Scientist: The target is TBC1 domain family member 24, from Arthropoda, possibly just one domain of it.

Target sequence: MSLIWSWIPIRISMLQPEVIYSSNEHGVCLTAFYMAVGAYEPTILVIKAMNDEVFGAYCSTSWNARNSCDGESKRHTYFGTGETFLFTIVPDIKKYHWVGSECGSDVPHSAKLFMAADNRMINVGAGNGQGLLLDDNLLYGRTEHCDTFDNEPLCSSKDFQCKIVEVIAFK

Starting minibinder: QELREYLLEIMLIVFGDSKNPEVRRIYRKAYKKRSKVYKKSKNEEDRRRAIEEFFEEVRKYLEELLRR

A model of the two together, with the target as the first chain:
């Protein structure tokens, strides 16, 4: 349900973004992360690295989709949609949308890898690299070019340590 | 909570890159108007107010757009 495109009459509620997970307030293990954010869709993952750079991902699909069994699942089952994107805020505001969103052309499978998650990591963006990867303690991460978003690394340090990880959802 | 100082930028990134050019203009205008106050704020009350005013301004302009 897209409130943005509803062209809302005055009686419809405004969007209310709320921080539903913070590594400063909740447990810093993936179990605590999934318990806090799993019921929400979409979610906005925001990271401040130890070098004070800020970046993240708009994640189109509930993290509970990581549990899908489709019978042909590989070790890393990808989920999510082309509404998913990567972004930076500090030092510069940049957005990296799905490579298939502008042209509507066929894209290779390696460019359709939006979200992945298990008990060891979370990932947004893949394909000959991982756009954004966080470890099981939400303490260390990695960012590099990936085929799905054709992004630059989101942080000047490709291997980074998280100062804070937060998730925003709409209620 | 500590990344709340970036909520305005996040809202612009999420909503301001609409395929509808009038919606893009509305969000960019609201962001430009609010960004300086928001970035200078050091307390959460002022940040919360700036976010509320950002969305209220966007809502008003979207309602005007819907009227034609």
């Amino acid at each position: 349900m897209s409130l943005i495109w509803s062209w809302i009459p005055i009686r419809i509620s405004m969007l209310q973004p709320e921080v539903i997970y913070s590594s400063n307030e909740h447990g810093v293990c993936l179990t605590a992360f999934y318990m806090a954010v799993g019921a929400y869709e979409p979610t906005i993952l925001v990271i401040k690295a130890m070098n004070d750079e800020v970046f993240g991902a708009y994640c189109s699909t509930s993290w509970n989709a990581r549990n899908s069994c489709d019978g042909e699942s590989k070790r890393h089952t990808y989920f999510g949609t082309g509404e998913t994107f990567l972004f930076t805020i500090v030092p510069d505001i940049k957005k990296y949308h799905w490579v298939g969103s502008e042209c509507g052309s066929d894209v290779p499978h390696s460019a359709k890898l939006f979200m992945a998650a298990d008990n060891r990591m979370i990932n947004v963006g893949a394909g000959n690299g991982q756009g954004l990867l966080l470890d099981d303690n939400l303490l260390y991460g990695r960012t590099e070019h990936c085929d799905t978003f054709d992004n630059e690394p989101l942080c000047s340090s490709k291997d980074f340590q998280c100062k804070i990880v937060e998730v925003i959802a709409f209620k | 909570q500590e990344l709340r100082e970036y909520l305005l930028e996040i809202m612009l990134i999420v909503f301001g890159d609409s395929k509808n050019p009038e919606v893009r203009r509305i969000y960019r205008k609201a962001y430009k108007k609010r960004s300086k106050v928001y970035k200078k704020s050091k307390n959460e009350e002022d940040r919360r107010r700036a976010i509320e005013e950002f969305f209220e301004e966007v809502r008003k302009y979207l309602e005007e757009l819907l009227r034609r």

All effects on binding, like the structures, are computed estimates that experiments would have to confirm.

What does Tyr6Asn do in the binder's first helix?

Colleague: It is predicted to be very harmful. Tyr6 lies against the target's Val54, Ile89 and Val90, and the mutant cannot be placed reliably. Small, polar asparagine probably covers that hydrophobic patch poorly.

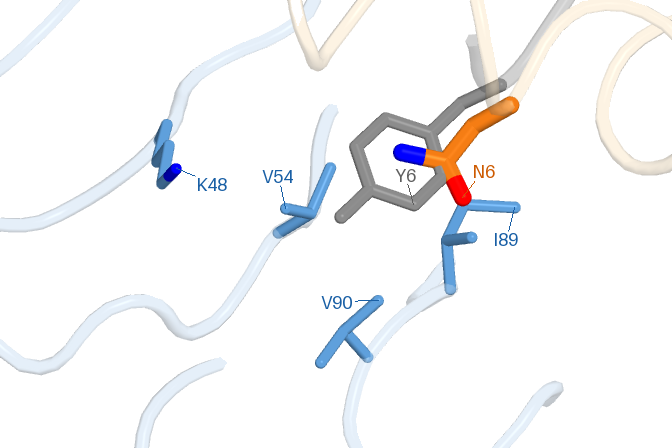
Tyr6Asn near the target's Val54, Ile89 and Val90, with the old side chain gray, the new one orange and target residues blue. Dashes in these pictures mark polar contacts in a single prediction; a bond that most other predictions lack is treated as absent in the text.

Scientist: And Glu2Gln, Leu3Phe and Phe55Leu together?

Colleague: That combination is predicted to be harmful. In the parent, Glu2 and Leu3 make backbone hydrogen bonds to the target's Glu166, Leu3 nestles among its Val46, Lys48 and Ile164, and Phe55 meets its Pro17. Phenylalanine may crowd the Leu3 site, but the mutant's placement is uncertain and no mutation is isolated.

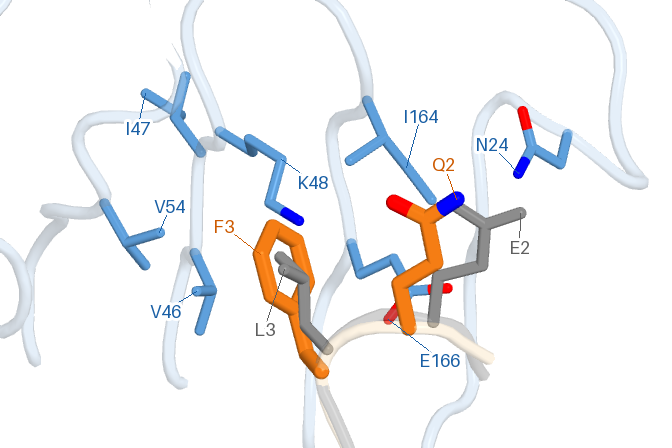
Leu3Phe and Glu2Gln near the target's Val46, Lys48, Ile164 and Glu166.

Scientist: How about Ile13His, Phe15Ala and Asn20Arg?

Colleague: They are predicted to be very harmful together. Ile13 sits against the target's Phe85, Phe87 and Ile93, Phe15 touches its Phe170, and Asn20 only grazes its Trp7. No dependable complex emerges, perhaps because histidine adds polarity to a greasy site while alanine removes a ring.

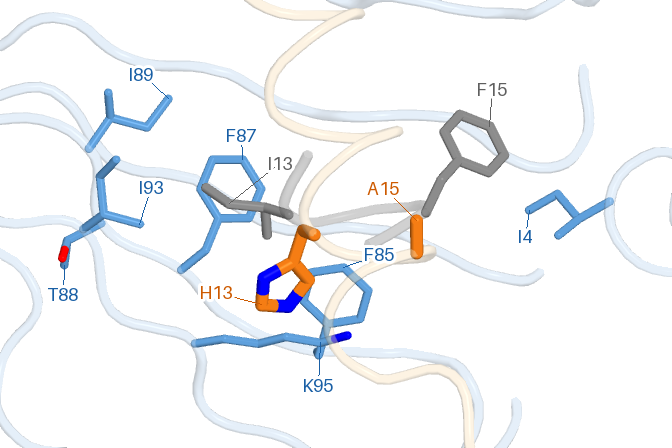
Ile13His and Phe15Ala, overlaid on the parent's pose, near the target's Phe85, Phe87 and Ile93.

Scientist: What about Lys19Gln, in the loop after the first helix?

Colleague: It is predicted to be harmful. Lys19 has no lasting contact with the target, and glutamine merely brushes the target's Trp5, so the contacts leave this unexplained.

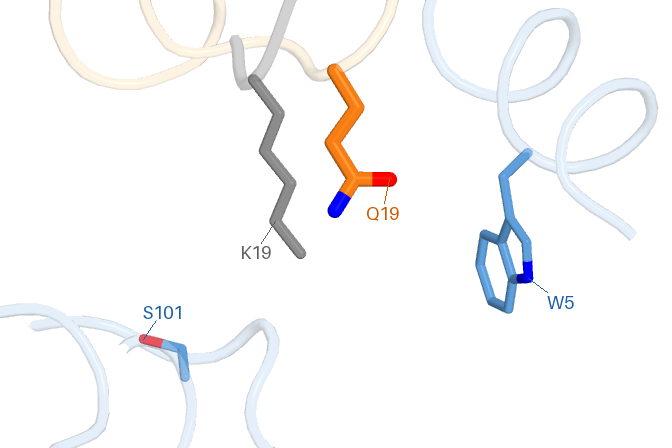
Lys19Gln beside the target's Trp5 and Ser101.

Scientist: Suppose the mutant has Ser18Glu, Lys19Leu and Leu65Val.

Colleague: The predicted effect is very harmful. None of the original residues holds onto the target, and the mutant has no trustworthy placement. The cause might lie in the binder's own loop or third helix.

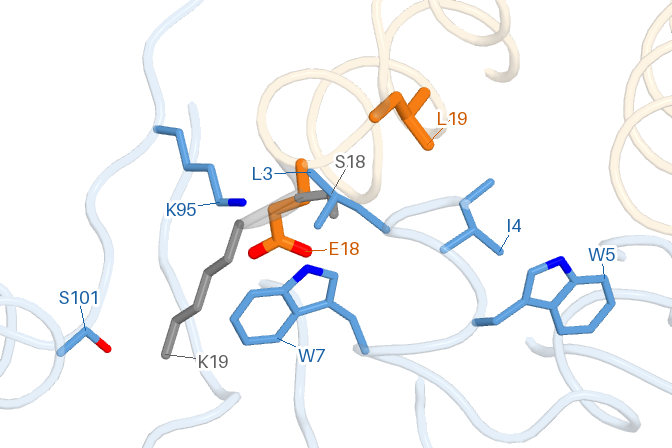
Ser18Glu and Lys19Leu near the target's Trp5, Trp7 and Lys95.

Scientist: What happens with Tyr6Phe, Glu52Tyr and Phe55Tyr?

Colleague: This set is also predicted to be very harmful. Position 6 loses a hydroxyl at the target's Val54 patch, position 55 gains one by its Pro17, and Glu52 has no steady partner to lose. With the new complex uncertain, we cannot conclude that Tyr6 needs its hydroxyl.

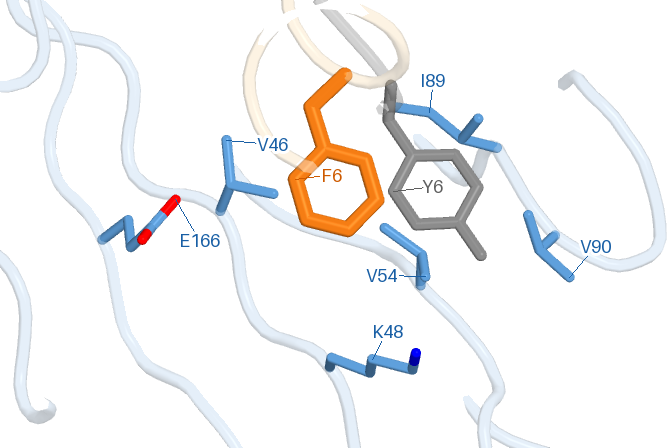
Tyr6Phe near the target's Val54, Ile89 and Val90.

Scientist: And Phe15Gln alone?

Colleague: That is predicted to be harmful. Glutamine gives up the contact with the target's Phe170, the binder moves, and its Ile13 loses a backbone hydrogen bond to the target's Lys95. The aromatic ring probably helps seat this end of the helix in a way a polar amide cannot.

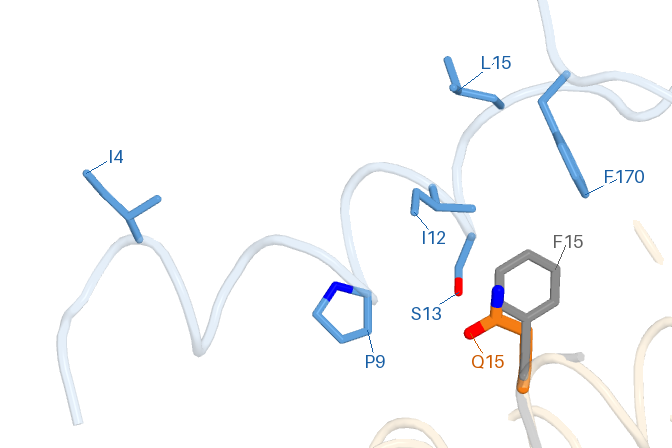
Phe15Gln near the target's Ile12, Ser13 and Phe170.

Scientist: What does Lys19Pro do?

Colleague: It is predicted to be helpful, and this mutant becomes the parent. Neither residue steadily touches the target, but the binder resettles. Its Arg4 reaches the target's Val19, its Arg48 meets Gln16, and its Tyr27 hydrogen-bonds to the backbone of Trp7. Some contacts go, including binder Phe55 with target Pro17. Proline restricts the backbone, so it may favor a useful loop shape that glutamine does not.

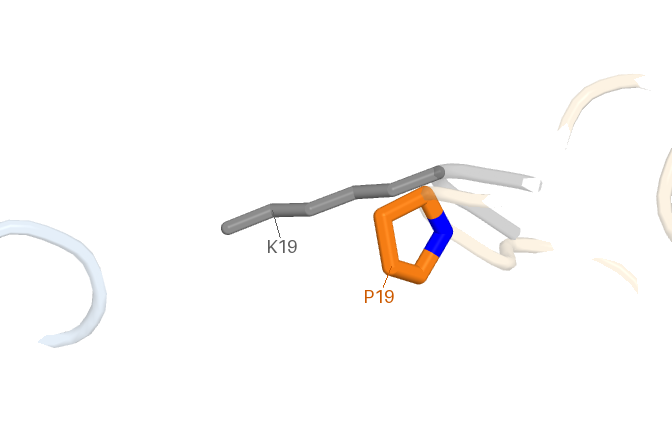
Lys19Pro, with the old binder overlaid on the new pose and no target residue near enough to draw.

Scientist: What about Leu7Gln, Ala50Ile and Phe55Tyr?

Colleague: Together they are predicted to be harmful. Position 7 loses its hydrophobic contact with the target's Ile168, and the ring at 55 moves from the target's Pro9 and Ile12 to Pro17 as the binder shifts. Position 50 stays out of contact. Either added polar group could be responsible.

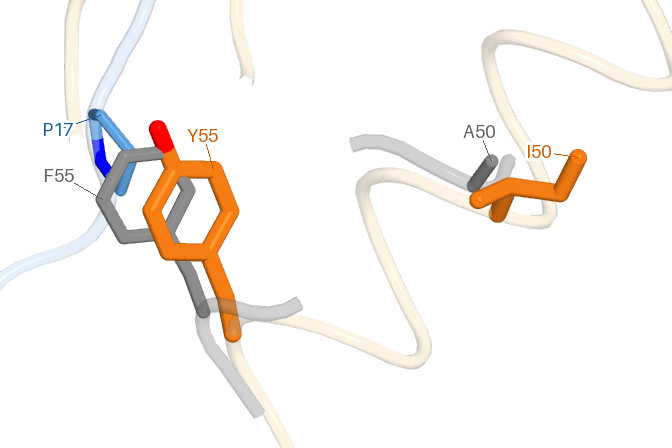
Phe55Tyr and Ala50Ile, with the old binder overlaid on the new pose, and the target's Pro17.

Scientist: And Ile13Val, Phe55Tyr and Glu56Ala?

Colleague: This mutant is predicted to be very harmful to binding. The shorter Val13 keeps the target's Phe87 and gains Lys95, but lets go of Phe85 and Ile93. Tyr55 again moves to the target's Pro17, and position 56 makes no steady contact either way. The binder's Asp17 also loses its salt bridge to Lys95, which may contribute.

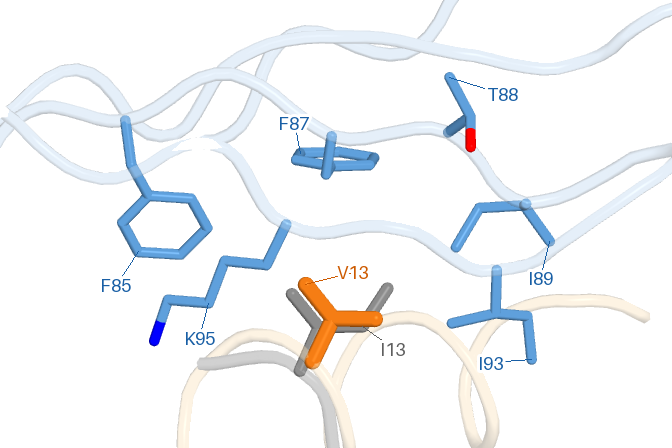
Ile13Val near the target's Phe85, Phe87, Ile93 and Lys95.

Scientist: What if Ile13Val comes with Tyr27Pro and Ile51Gly?

Colleague: The prediction is again very harmful, with no reliable complex. In the parent, Tyr27 bonds to the backbone of the target's Trp7 and Ile51 touches its Pro17. Both sit in helices, which proline and glycine tend to destabilize, so the fold may suffer.

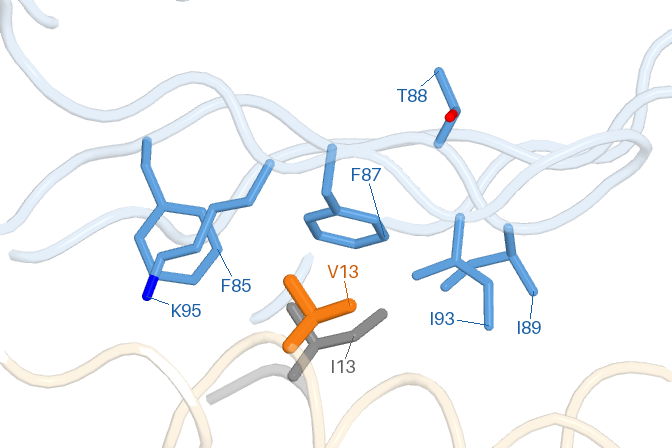
Ile13Val in this mutant, with the target's Phe85, Phe87 and Ile93.

Scientist: How does Arg4Leu fare?

Colleague: It is predicted to be harmful. Arg4 rests on the target's Val19, whereas leucine only skims its Glu166. The binder shifts, and its Leu7 leaves the target's Ile168. A long, positively charged side chain may better suit this edge, near the target's acidic Glu25 and Glu166.

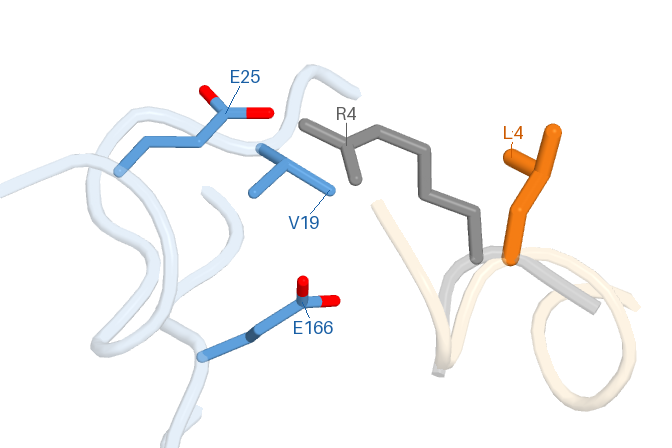
Arg4Leu near the target's Val19, Glu25 and Glu166.

Scientist: What is Ile13Val like by itself?

Colleague: Alone, it is predicted to be harmful. Valine keeps the target's Phe85 and Phe87 and adds a backbone hydrogen bond to Lys95, but loses Ile93. As the binder adjusts, its Val23 and Tyr27 leave the target's Trp7. Being a carbon shorter, valine may fill the site less well in this parent.

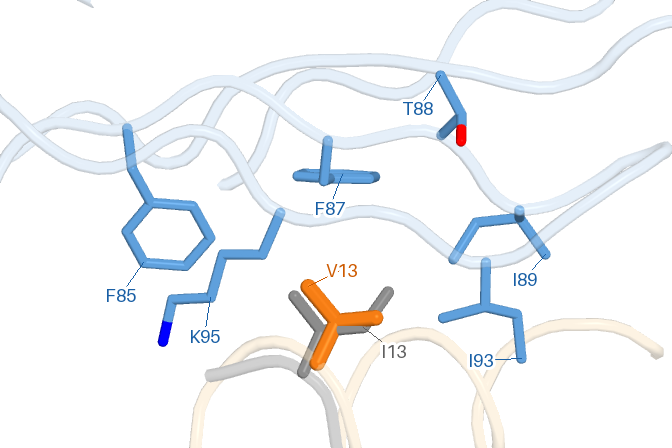
Ile13Val alone, with the target's Phe85, Phe87, Ile93 and Lys95.

Scientist: And Ile13Val with Asp17Thr and Ala50Ile?

Colleague: That trio is predicted to be helpful and is carried forward as the parent. Val13 now touches the target's Phe87, Ile89, Ile93 and Lys95. Thr17 trades aspartate's salt bridge with Lys95 for a hydrogen bond, while Ile50 stays off the target. The binder shifts so that its Val14 gains the target's Ile44 and Phe85, and its Ile10 takes over Ile168 from Leu7. Valine's effect evidently depends on its company, though the roles of Thr17 and Ile50 cannot be separated.

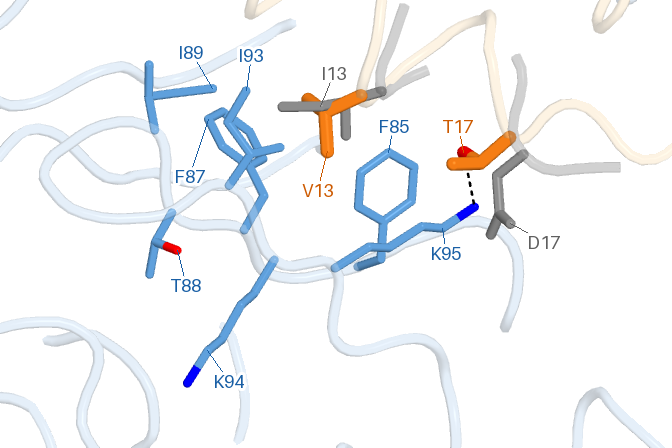
Ile13Val and Asp17Thr near the target's Phe87, Ile89, Ile93 and Lys95.

Scientist: What does Phe55Tyr do on its own?

Colleague: It is predicted to be very harmful. Both rings lie against the target's Pro17, and the binder's Met11 even gains its Phe170, so the contacts do not explain the drop. Perhaps the hydroxyl is buried without a partner. That could also contribute in the earlier mutants carrying Tyr55.

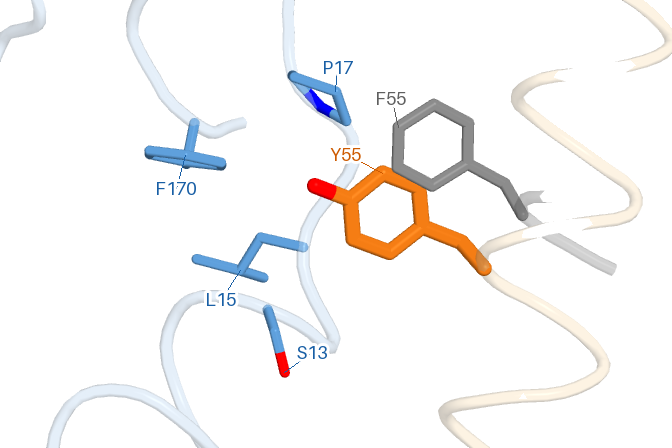
Phe55Tyr near the target's Ser13, Pro17 and Phe170.

Scientist: How about Gln1Ser, Tyr38Phe and Lys39Arg?

Colleague: They are predicted to be helpful, making this the new parent. Gln1 only grazes the target, whereas Ser1 sits against its Val19 and hydrogen-bonds to its Glu166. Positions 38 and 39, in the second helix, remain out of contact, and Val13 loses the target's Ile89. Compact serine may secure the chain's tip, although the other mutations could matter too.

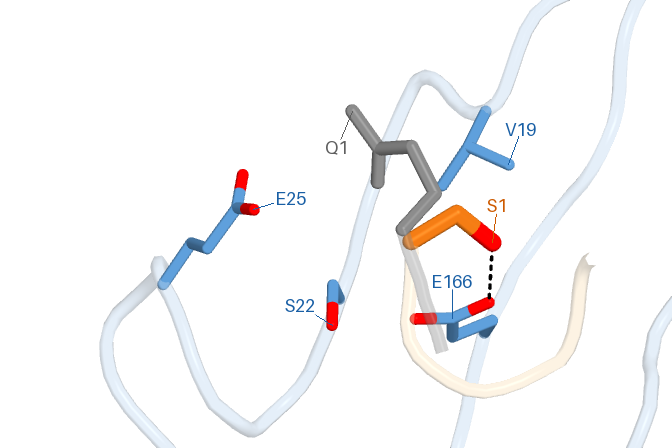
Gln1Ser near the target's Val19, Glu25 and Glu166.

Scientist: And Leu3Ala, Met11Gly and Phe15Met?

Colleague: The result is predicted to be very harmful. Ala3 keeps the backbone bond to the target's Glu166 and reaches Ile168, but loses Lys48 and Ile164. The binder's Ser1 and Glu2 come off the target's Val19 and Asn24, respectively. Gly11 drops methionine's faint contacts, while Met15 keeps phenylalanine's partners and adds the target's Pro9. An underfilled site at position 3 and a helix loosened by glycine are both plausible causes.

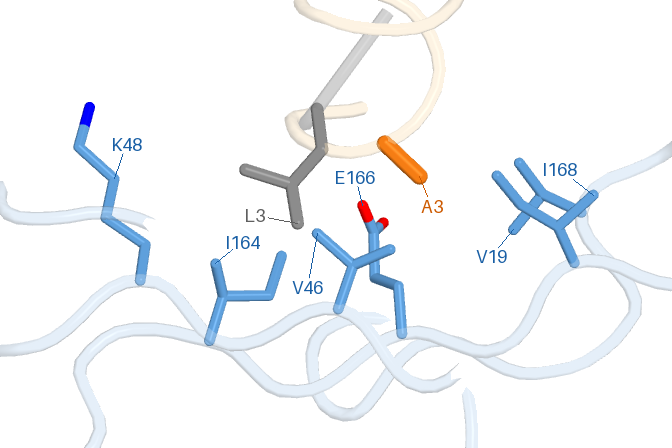
Leu3Ala near the target's Val46, Lys48, Ile164 and Glu166.

Scientist: What about Val23Pro, Phe55Tyr and Leu66Val?

Colleague: These are predicted to be very harmful as a group. Pro23 still touches the target's Ile10, and Tyr55 its Pro17. The shorter Val66 retains the target's Trp7 but loses Ile10 and Met14, and the binder's Leu62 leaves the target's Ser13 and Met14. That thinner coverage may add to the cost of Phe55Tyr, which could suffice alone.

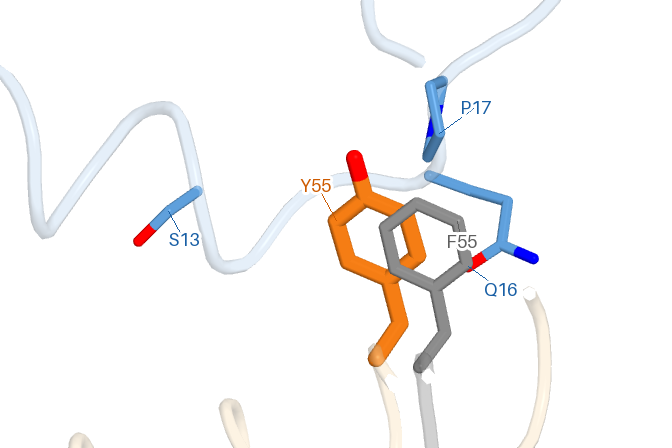
Phe55Tyr in this mutant, with the target's Ser13, Gln16 and Pro17.

Scientist: Which design comes out best overall?

Colleague: The one carrying Gln1Ser, Ile13Val, Asp17Thr, Lys19Pro, Tyr38Phe, Lys39Arg and Ala50Ile. It is predicted to bind far better than the start, and its modelled interface is confident.

Its sequence is: SELREYLLEIMLVVFGTSPNPEVRRIYRKAYKKRSKVFRKSKNEEDRRRIIEEFFEEVRKYLEELLRR

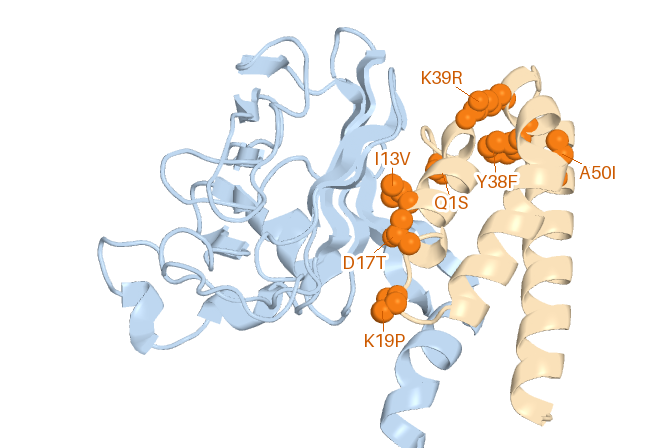
The whole final complex, with the target pale blue, the binder pale orange and side chains that differ from the start as orange spheres.

Scientist: So what does this target want from a binder?

Colleague: The predictions favor hydrophobic side chains along the target's strands. Binder Leu3 fits by Val46 and Ile164, the Tyr6 ring covers Val54, Ile89 and Val90, and branched residues at 10, 13 and 14 span the surface from Ile44 to Phe87. Phenylalanine is favored at 15, against the target's Phe170, and at 55, against its Pro17. Binder Val23, Tyr27, Leu62 and Leu66 cover the target's stretch from Trp7 to Met14.

At the edges, the favored design hydrogen-bonds to the target's Glu166 through its first residues and to Lys95 through Thr17. It keeps arginine at 4 and has proline at 19, where loop shape seems to matter more than contact.

The predictions argue against small or polar replacements at 6 and 15, tyrosine at 55, leucine at 4, glutamine at 19, and valine at 13 without accompanying mutations. Shrinking Leu3 or Leu66 and putting glycine or proline into helices also look unfavorable, though that evidence comes only from combined mutations.